# Substitutions in an antibody Fv against Daejeonella DNA ligase

The target was DNA ligase from Daejeonella sp., possibly a single domain of it: MEGKTFLFTGTLTLFTRDEAEEIVEKNGGRNISGVSKNLNYLVVGEKAGSKLKKAKEIGTITIINEEEFMKLVN

The starting Fv, with heavy (HC) and light (LC) chains each numbered sequentially: VH: QVQLVQSGAEVVKPGASVKVSCKASGYAFENFRLHWVRQAPGQGLEWIGSIFPLSGKTNYAQKFQGRATLTVDTSISTAYMELSRLRSDDTAVYYCTRPGMSPGPPMAVWGKGTTVTVSS VL: DIVMTQTPLSLSVTPGQPASISCKSSQSLLENNAELFFSWYLQKPGQSPQSLIYKVSNRASGVPDRFSGSGSGTDFTLKISRVEAEDVGVYYCGQATPEGGTFGSGTKVEIK

Here is the predicted structure of the unmutated complex.
């Protein structure tokens, strides 16, 4: 996950947003503030909205759920 | 397999403190919140607090604020709950518990409990 | 802190008959998506608690489909469509968010 960029959207059930962002940083990733071509992973929690739509439109962003994120970080 | 192994039974005097341990195995310890829950004899479940091991950030039920202290030692994958100024009504079984994967239960994996008896 | 009120406090059921347990929260769980953290637990005699239902209506792994959860806002219900001998124990509703937790007082279910 070294050098990969992450953004969280929707409600996470395992973590606060800050905790999830800490996990990203601990594992060598970077958190970014918006959906763009610079985004590698969009992590989608419950009741996600417009950021998910934008990520699908861009087409280069890997969209994963909270469980898939946890598998990525062990 | 995910396991939470708790320390053994304790008998302590009123006014003293007790420290219960919860050793985790089978998962990335730093990435899962741990909750502490107690159950007095013949009574229901009572939430004490939680800790997120990566940050060490804690949250406590109002009743336990100032008496309970949750800590971790990530080098040995172990969480601790310390309760001070013990009273007889602190006699209980104390559990540690961890959430499941998302989507999953917020308290999916439970330790077997540690009996703390406060006796004069 | 949120208070969870369970009814009934005890329930005696003939095997094969349905059972229903109510949980009412002192605050609406619609705020801040708090329903996502609402769960039901079962504690069988002599055991640690076990998760039964999470996110209001999702069964935990290994839980039979005779268990179902429903509700919204302040009112939540656990139903057992046909009670079996292995379902004996104390049922707790609860909420466990990252910032806090609470449990209902429990409902003891016995076989008649």
């Amino acid at each position: 996950m070294e050098g990969k960029t992450f953004l969280f959207t929707g409600t996470l059930t395992l973590f606060t947003r800050d905790e999830a962002e800490e996990i990203v940083e601990k594992n060598g990733g970077r958190n970014i503030s918006g959906v763009s071509k610079n985004l590698n992973y969009l992590v989608v929690g419950e009741k996600a909205g417009s950021k998910l739509k934008k990520a699908k439109e861009i087409g280069t962003i890997t969209i994963i759920n909270e469980e898939e994120f946890m598998k990525l970080v062990n | 397999q995910v396991q939470l192994v708790q320390s053994g039974a304790e008998v302590v005097k009123p006014g003293a403190s007790v420290k219960v341990s919860c050793k985790a195995s089978g998962y990335a310890f730093e990435n899962f919140r741990l909750h502490w829950v107690r159950q007095a004899p013949g009574q229901g479940l009572e939430w004490i607090g939680s800790i997120f091991p990566l940050s060490g950030k804690t949250n406590y039920a109002q009743k336990f604020q100032g008496r309970a202290t949750l800590t971790v030692d990530t080098s040995i994958s172990t969480a601790y709950m310390e309760l001070s100024r013990l009273r007889s009504d602190d006699t209980a079984v104390y559990y540690c518990t961890r959430p499941g994967m998302s989507p999953g239960p917020p308290m999916a994996v439970w330790g077997k409990g540690t009996t703390v008896t406060v006796s004069s | 802190d949120i208070v969870m009120t369970q009814t009934p406090l005890s329930l005696s059921v003939t095997p094969g008959q349905p059972a229903s347990i109510s949980c009412k929260s002192s605050q609406s769980l619609l705020e801040n998506n708090a329903e996502l953290f609402f769960s039901w637990y079962l504690q069988k005699p002599g055991q640690s608690p076990q998760s039964l239902i999470y996110k209001v209506s999702n069964r935990a792994s290994g839980v039979p489909d005779r268990f179902s959860g429903s509700g919204s806002g302040t009112d939540f219900t656990l139903k057992i469509s046909r009670v079996e001998a292995e379902d004996v124990g104390v049922y707790y509703c609860g909420q466990a968010t990252p910032e806090g937790g609470t449990f209902g007082s429990g409902t003891k279910v016995e076989i008649k």

All structures and binding effects described here were computed, and none was measured.

## HC Met101Val

HC Met101, in CDR-H3, lay against target Met70. The valine mutant was predicted to associate more readily than the starting design and became the parent. Valine kept Met70 and added target Lys71, while the HC Gly104 backbone gained a hydrogen bond to target Glu67. The shorter, branched side chain may have let the loop settle differently.

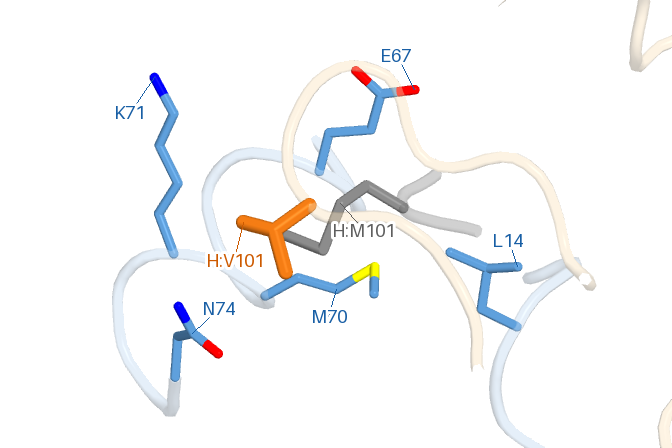
HC Met101Val, with the old side chain gray, the new one orange and target residues, including Met70 and Lys71, blue. These views use one predicted model apiece and draw its polar contacts as dashes; the text follows the consensus of the predictions, so the two can differ.

## HC Val101Met/Ser102Val and LC Lys55Arg

HC Val101 touched target Met70 and Lys71, HC Ser102 touched Lys71, and LC Lys55 met target Thr13 and formed a salt bridge with Glu46. Predicted affinity was compromised, and the parent stayed. Arginine kept the bridge and valine reached target Leu14 and Glu66, but methionine only grazed Met70. Lost hydrogen bonds to target Glu67 may have mattered, though no single substitution could be blamed.

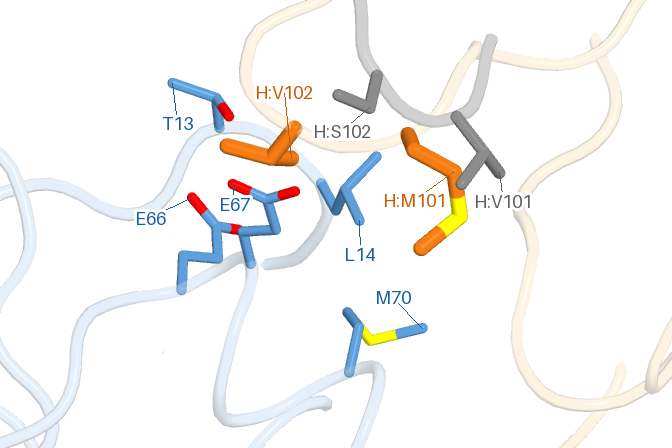
HC Val101Met/Ser102Val near target Leu14, Glu66 and Met70, with the parent laid onto the new pose.

## HC Val101Gln/Ser102Thr

These CDR-H3 neighbours together covered target Met70 and Lys71. Replacing them decreased the modelled affinity. Glutamine only brushed target Asn74, threonine found no lasting partner, and hydrogen bonds to target Glu67 again disappeared. A polar amide was perhaps a poor match for the hydrophobic Met70.

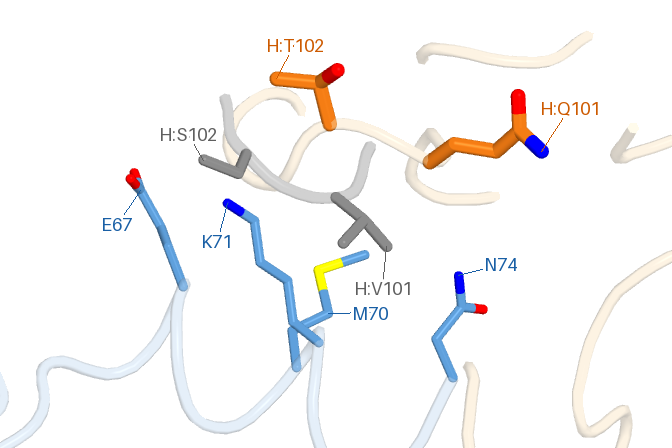
HC Val101Gln/Ser102Thr beside target Glu67, Met70, Lys71 and Asn74.

## HC Val101Met/Pro105Leu and LC Glu99Leu

HC Val101 rested on target Met70 and Lys71, while HC Pro105 skimmed target Leu14 and LC Glu99, in CDR-L3, skimmed target Thr16. With these substitutions, affinity was expected to rise, and the mutant became the parent.

Methionine now spanned target Met70, Lys71 and Asn74, and LC Leu99 settled against Thr16, although HC Leu105 remained peripheral. The HC Gly104 backbone moved its hydrogen bond from target Glu67 to Thr13. Methionine's fit therefore seemed to depend on its surroundings, but the individual contributions could not be separated.

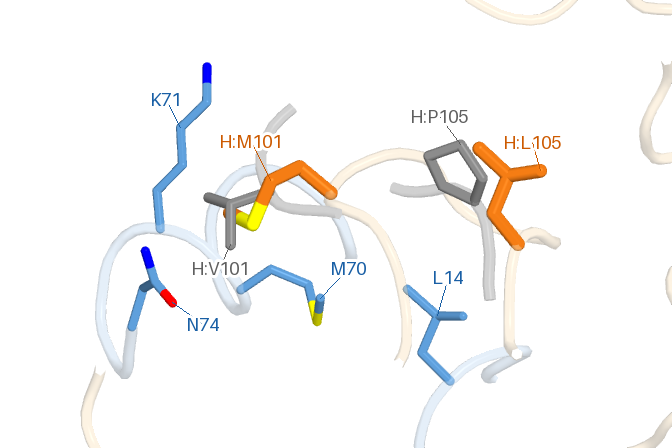
HC Val101Met/Pro105Leu with target Leu14, Met70, Lys71 and Asn74.

## LC Asn33Asp

LC Asn33, in CDR-L1, hydrogen-bonded to target Thr11 and Lys47. Essentially no effect on affinity was predicted, so the parent stayed. Aspartate formed a salt bridge with Lys47 but gave up the bond to Thr11, apparently an even trade.

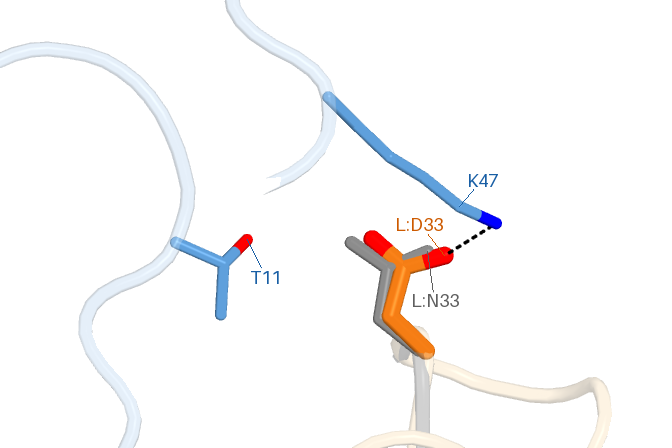
LC Asn33Asp beside target Thr11 and Lys47.

## HC Asn31Tyr

HC Asn31, in CDR-H1, touched target Ile23 and Val73 and hydrogen-bonded to the Val73 backbone. The mutant was predicted to associate less readily than the parent. Tyrosine reached target Lys26 and Asn27, but the backbone bond vanished and HC Phe32 lost target Phe15 and Val73. The ring's extra reach probably came at the expense of the local fit.

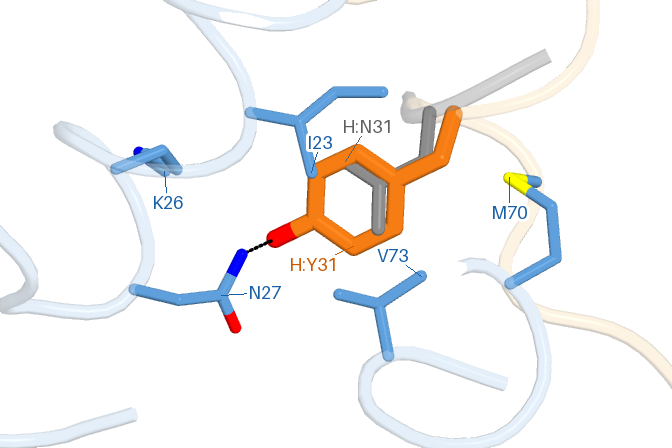
HC Asn31Tyr among target Ile23, Lys26, Asn27 and Val73.

## HC Ser102Val and LC Gly100Ser

HC Ser102 only grazed target Leu14, and LC Gly100 had no stable target contact. Predicted affinity improved, and this mutant became the parent.

Valine lightly touched target Leu14, Glu67 and Met70, while the new serine still had no steady partner. Elsewhere, HC Ala28 closed on target Asn74 and HC Phe52 regained target Phe15, although other contacts were lost. The direct contacts explained little, so the benefit may have come through loop shape.

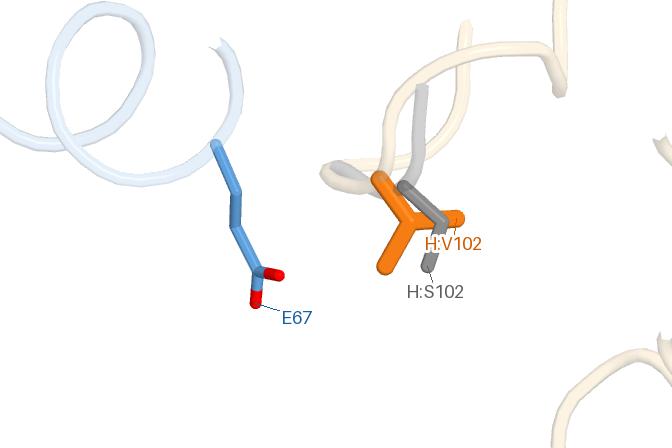
HC Ser102Val near target Glu67.

## HC Ala28Tyr/Leu105Trp

HC Ala28, in CDR-H1, nestled against target Asn74 and hydrogen-bonded to it through its own backbone, while HC Leu105 skimmed target Leu14. The substitutions lowered the computed affinity. Tyrosine still touched Asn74 but lost the bond, and tryptophan remained peripheral. The added bulk seemed to offer little in return.

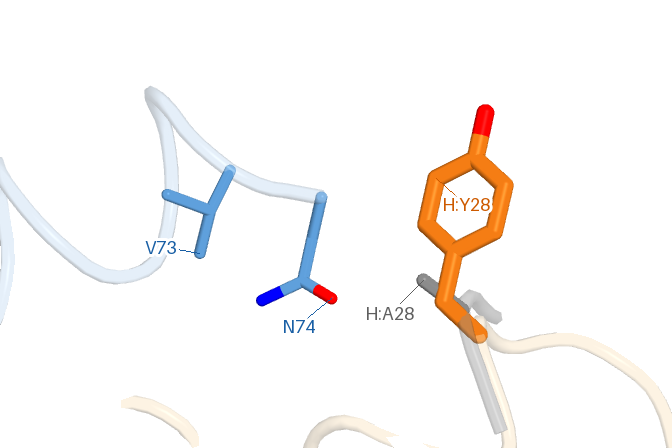
HC Ala28Tyr beside target Val73 and Asn74.

## HC Ala28Gly

This substitution removed the methyl group from HC Ala28, which sat against target Asn74. Affinity was expected to fall sharply. The backbone hydrogen bond survived, but the packing did not, and CDR-H3 lost contacts with target Leu14, Glu67 and Asn74. Alanine probably helped seat the binder, through its methyl group or by being less flexible than glycine.

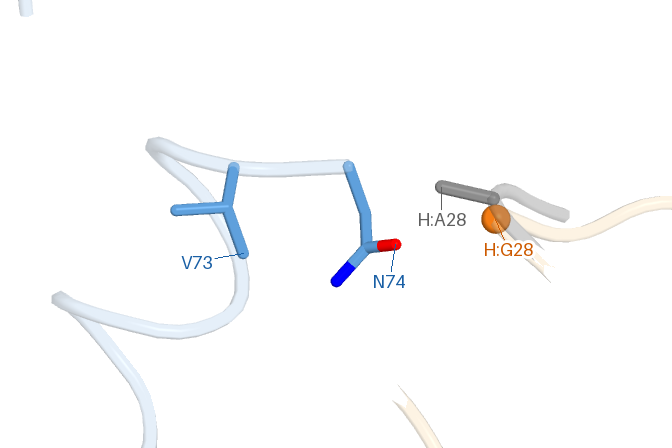
HC Ala28Gly beside target Val73 and Asn74.

## HC Leu54Trp/Met101Thr

HC Leu54, in CDR-H2, lay across the target helix at Glu22, Ile23 and Lys26, and HC Met101 spanned target Met70, Lys71 and Asn74. The predicted effect was strongly detrimental. Tryptophan lost Ile23, and threonine kept only Met70. One side chain may have been too bulky and the other too short, but neither was tested alone.

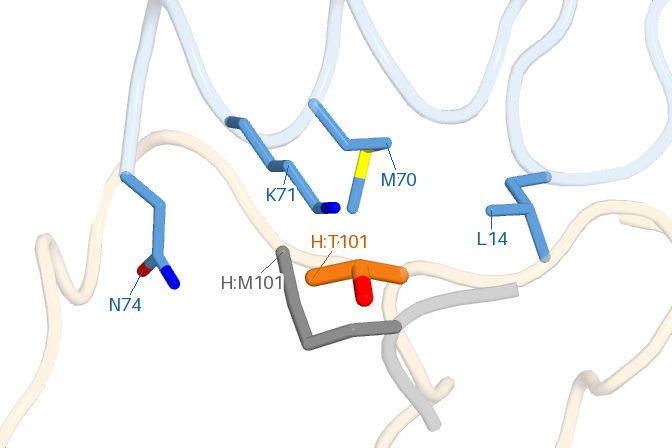
HC Met101Thr with target Met70, Lys71 and Asn74.

## HC Phe52Ile/Gly104Leu

HC Phe52, in CDR-H2, pressed against target Phe15, Glu19 and Ile23, and the HC Gly104 backbone bonded to target Thr13. The mutant was predicted to associate far less readily. No reliable pose emerged, leaving its contacts unknown. Loss of the aromatic ring and crowding at the glycine were both plausible causes.

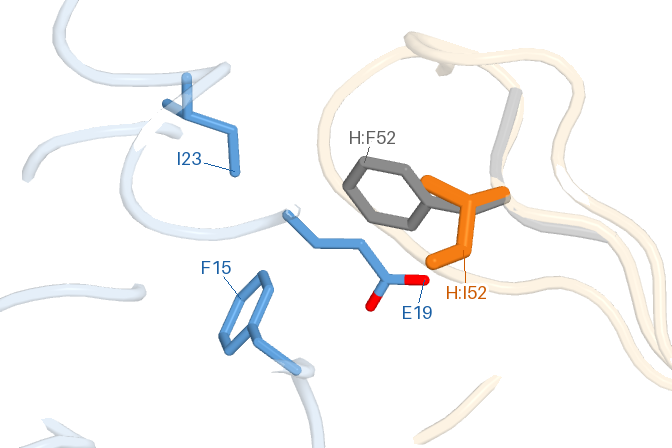
HC Phe52Ile laid onto the parent's pose, near target Phe15, Glu19 and Ile23.

## HC Phe52Tyr/Pro99Ile/Pro103Ser

HC Phe52 met target Phe15, Glu19 and Ile23; in CDR-H3, Pro99 met target Leu14 and Pro103 met target Glu66 and Glu67. Predicted affinity was severely compromised. Tyrosine and isoleucine kept the old partners, and serine even hydrogen-bonded to target Thr13, Glu46 and Glu66. These contacts did not explain the drop, though removing both prolines may have loosened the loop.

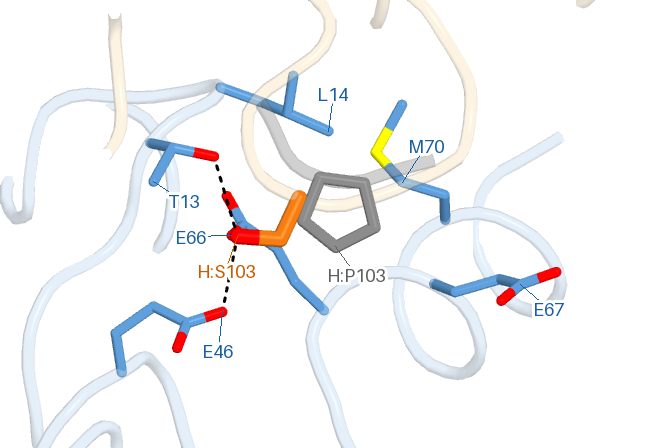
HC Pro103Ser among target Thr13, Glu46, Glu66 and Glu67.

## HC Arg33Tyr/Ser55Pro and LC Asn33Ala

HC Arg33 formed a salt bridge with target Glu19, HC Ser55 brushed target Glu22, and LC Asn33 bonded to target Thr11 and touched Lys47. Together, the substitutions greatly decreased the modelled affinity, and the binder could not be placed with confidence. Tyrosine lacks the positive charge, alanine lacks the amide and proline restricts the backbone, so any of them could have contributed.

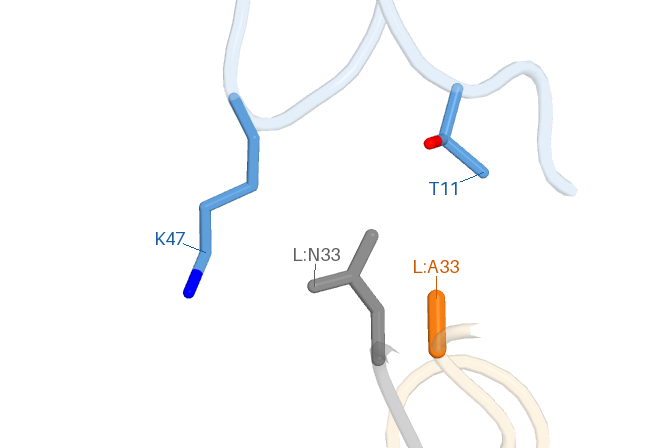
LC Asn33Ala laid onto the parent's pose, near target Thr11 and Lys47.

## HC Phe32Met/Pro103Lys

HC Phe32, in CDR-H1, covered target Met70, Val73 and Asn74, and HC Pro103 lay against target Glu66 and Glu67. With this pair, affinity was expected to drop steeply. Methionine kept only Met70, while lysine switched to a salt bridge with target Glu46. The new charge pair apparently could not make up for the lost ring contacts.

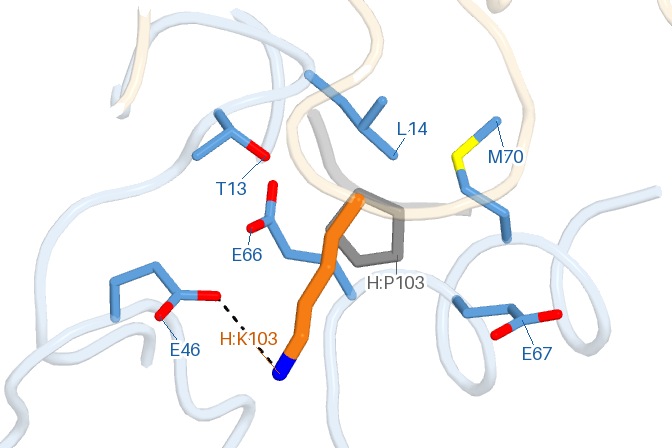
HC Pro103Lys with target Glu46, Glu66 and Glu67.

## HC Leu54Ala/Pro103Leu and LC Leu36His

HC Leu54 touched target Glu22, Ile23 and Lys26; HC Pro103 touched target Glu66 and Glu67; and LC Leu36 touched target Thr11, Thr13 and Glu46. The computed effect on affinity was highly unfavourable. HC Leu103 kept proline's partners, but alanine offered only a backbone bond to Lys26, and histidine scarcely reached Glu46. Thinner packing on both chains was a likely cause.

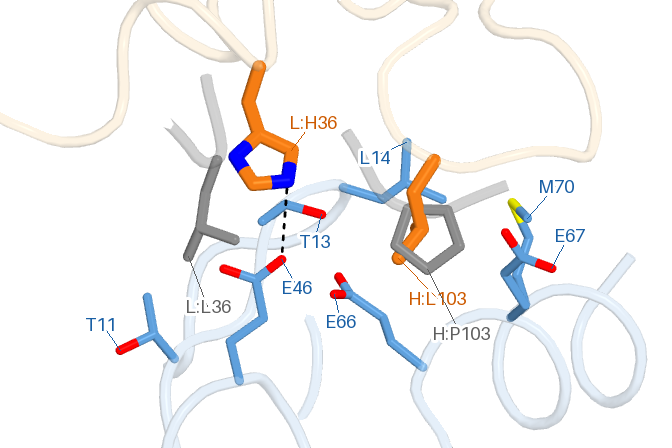
HC Pro103Leu and LC Leu36His near target Thr11, Thr13, Glu46, Glu66 and Glu67.

## HC Asn31Tyr/Met101Leu

HC Asn31 touched target Ile23 and bonded to the Val73 backbone, while HC Met101 spanned target Met70, Lys71 and Asn74. The mutant was predicted to associate much less readily. Tyrosine again exchanged the backbone bond for one to target Asn27, and leucine retained only Lys71. That narrower coverage may have compounded tyrosine's earlier cost, although the parent had since changed.

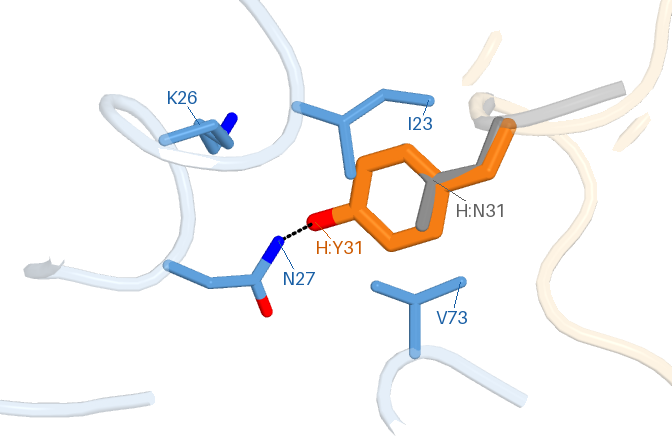
HC Asn31Tyr with target Ile23, Lys26, Asn27 and Val73.

## HC Phe52Tyr

This substitution added a hydroxyl to the HC Phe52 ring, which contacted target Phe15, Glu19 and Ile23. Predicted affinity was reduced. Tyrosine kept Phe15 and Glu19 but lost Ile23, suggesting that this largely hydrophobic site accommodated a polar tip poorly.

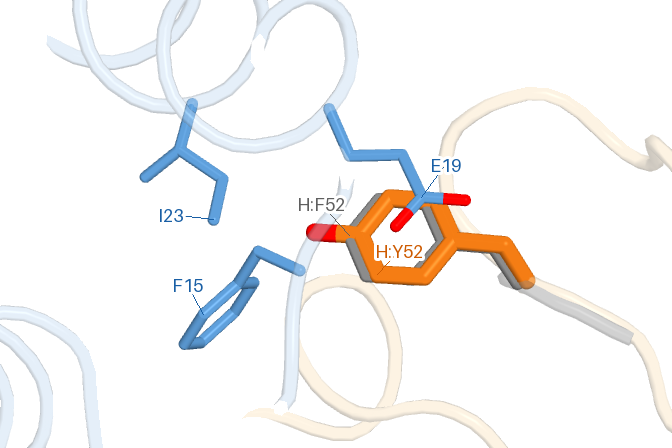
HC Phe52Tyr beside target Phe15, Glu19 and Ile23.

## HC Phe32Arg/Leu54Phe

HC Phe32 rested on target Met70, Val73 and Asn74, and HC Leu54 on target Glu22, Ile23 and Lys26. The substitutions sharply decreased the modelled affinity. Arginine kept only Met70, and phenylalanine, like tryptophan before it, missed Ile23. Poorer hydrophobic fit probably outweighed a new salt bridge between HC Glu30 and target Lys26.

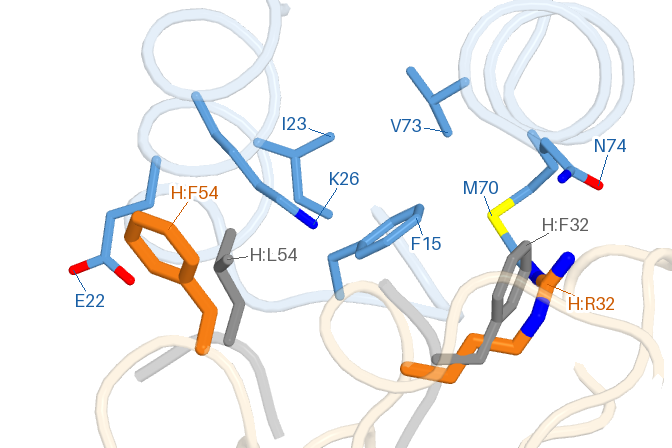
HC Phe32Arg/Leu54Phe among target Glu22, Ile23, Lys26, Met70, Val73 and Asn74.

## The final design and what the target favoured

The best design carried HC Ser102Val/Pro105Leu and LC Glu99Leu/Gly100Ser, with HC Met101 restored. It had a confidently modelled interface and was predicted to bind far better than the starting Fv.

Its sequence: VH: QVQLVQSGAEVVKPGASVKVSCKASGYAFENFRLHWVRQAPGQGLEWIGSIFPLSGKTNYAQKFQGRATLTVDTSISTAYMELSRLRSDDTAVYYCTRPGMVPGLPMAVWGKGTTVTVSS VL: DIVMTQTPLSLSVTPGQPASISCKSSQSLLENNAELFFSWYLQKPGQSPQSLIYKVSNRASGVPDRFSGSGSGTDFTLKISRVEAEDVGVYYCGQATPLSGTFGSGTKVEIK

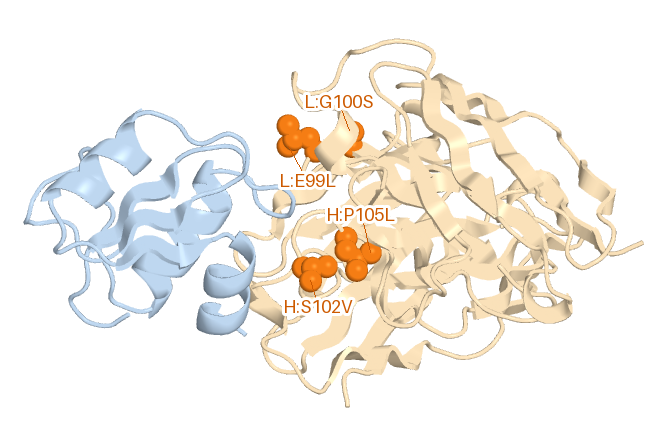
The final complex, with the target pale blue, the binder pale orange and side chains that differ from the start as orange spheres.

The predictions favoured closely fitting nonpolar side chains against the target's helices: HC Phe52 and Leu54 around target Ile23, and HC Phe32 and Met101 around target Met70. Valine was preferred at HC 101 in the starting background, so that choice depended on context. Beside target Asn74, the small HC Ala28 was favoured. The retained substitutions lay at the interface's margins and arrived in groups, so none earned individual credit.

The favoured polar contacts were salt bridges from HC Arg33 to target Glu19 and LC Lys55 to target Glu46, and hydrogen bonds from HC Asn31 to target Val73 and HC Gly104 to target Thr13. LC 33 accepted asparagine or aspartate. HC Pro99 and Pro103 and LC Leu36 and Phe37 supplied further packing.

The predictions argued against tyrosine at HC 31 or 52 and glycine at HC 28. Less directly, through combined substitutions, they also discouraged resizing HC Leu54, placing polar residues at HC 101, or replacing HC Phe32 or Pro103. Overall, they favoured preserving snug packing over trading it for new hydrogen bonds or salt bridges.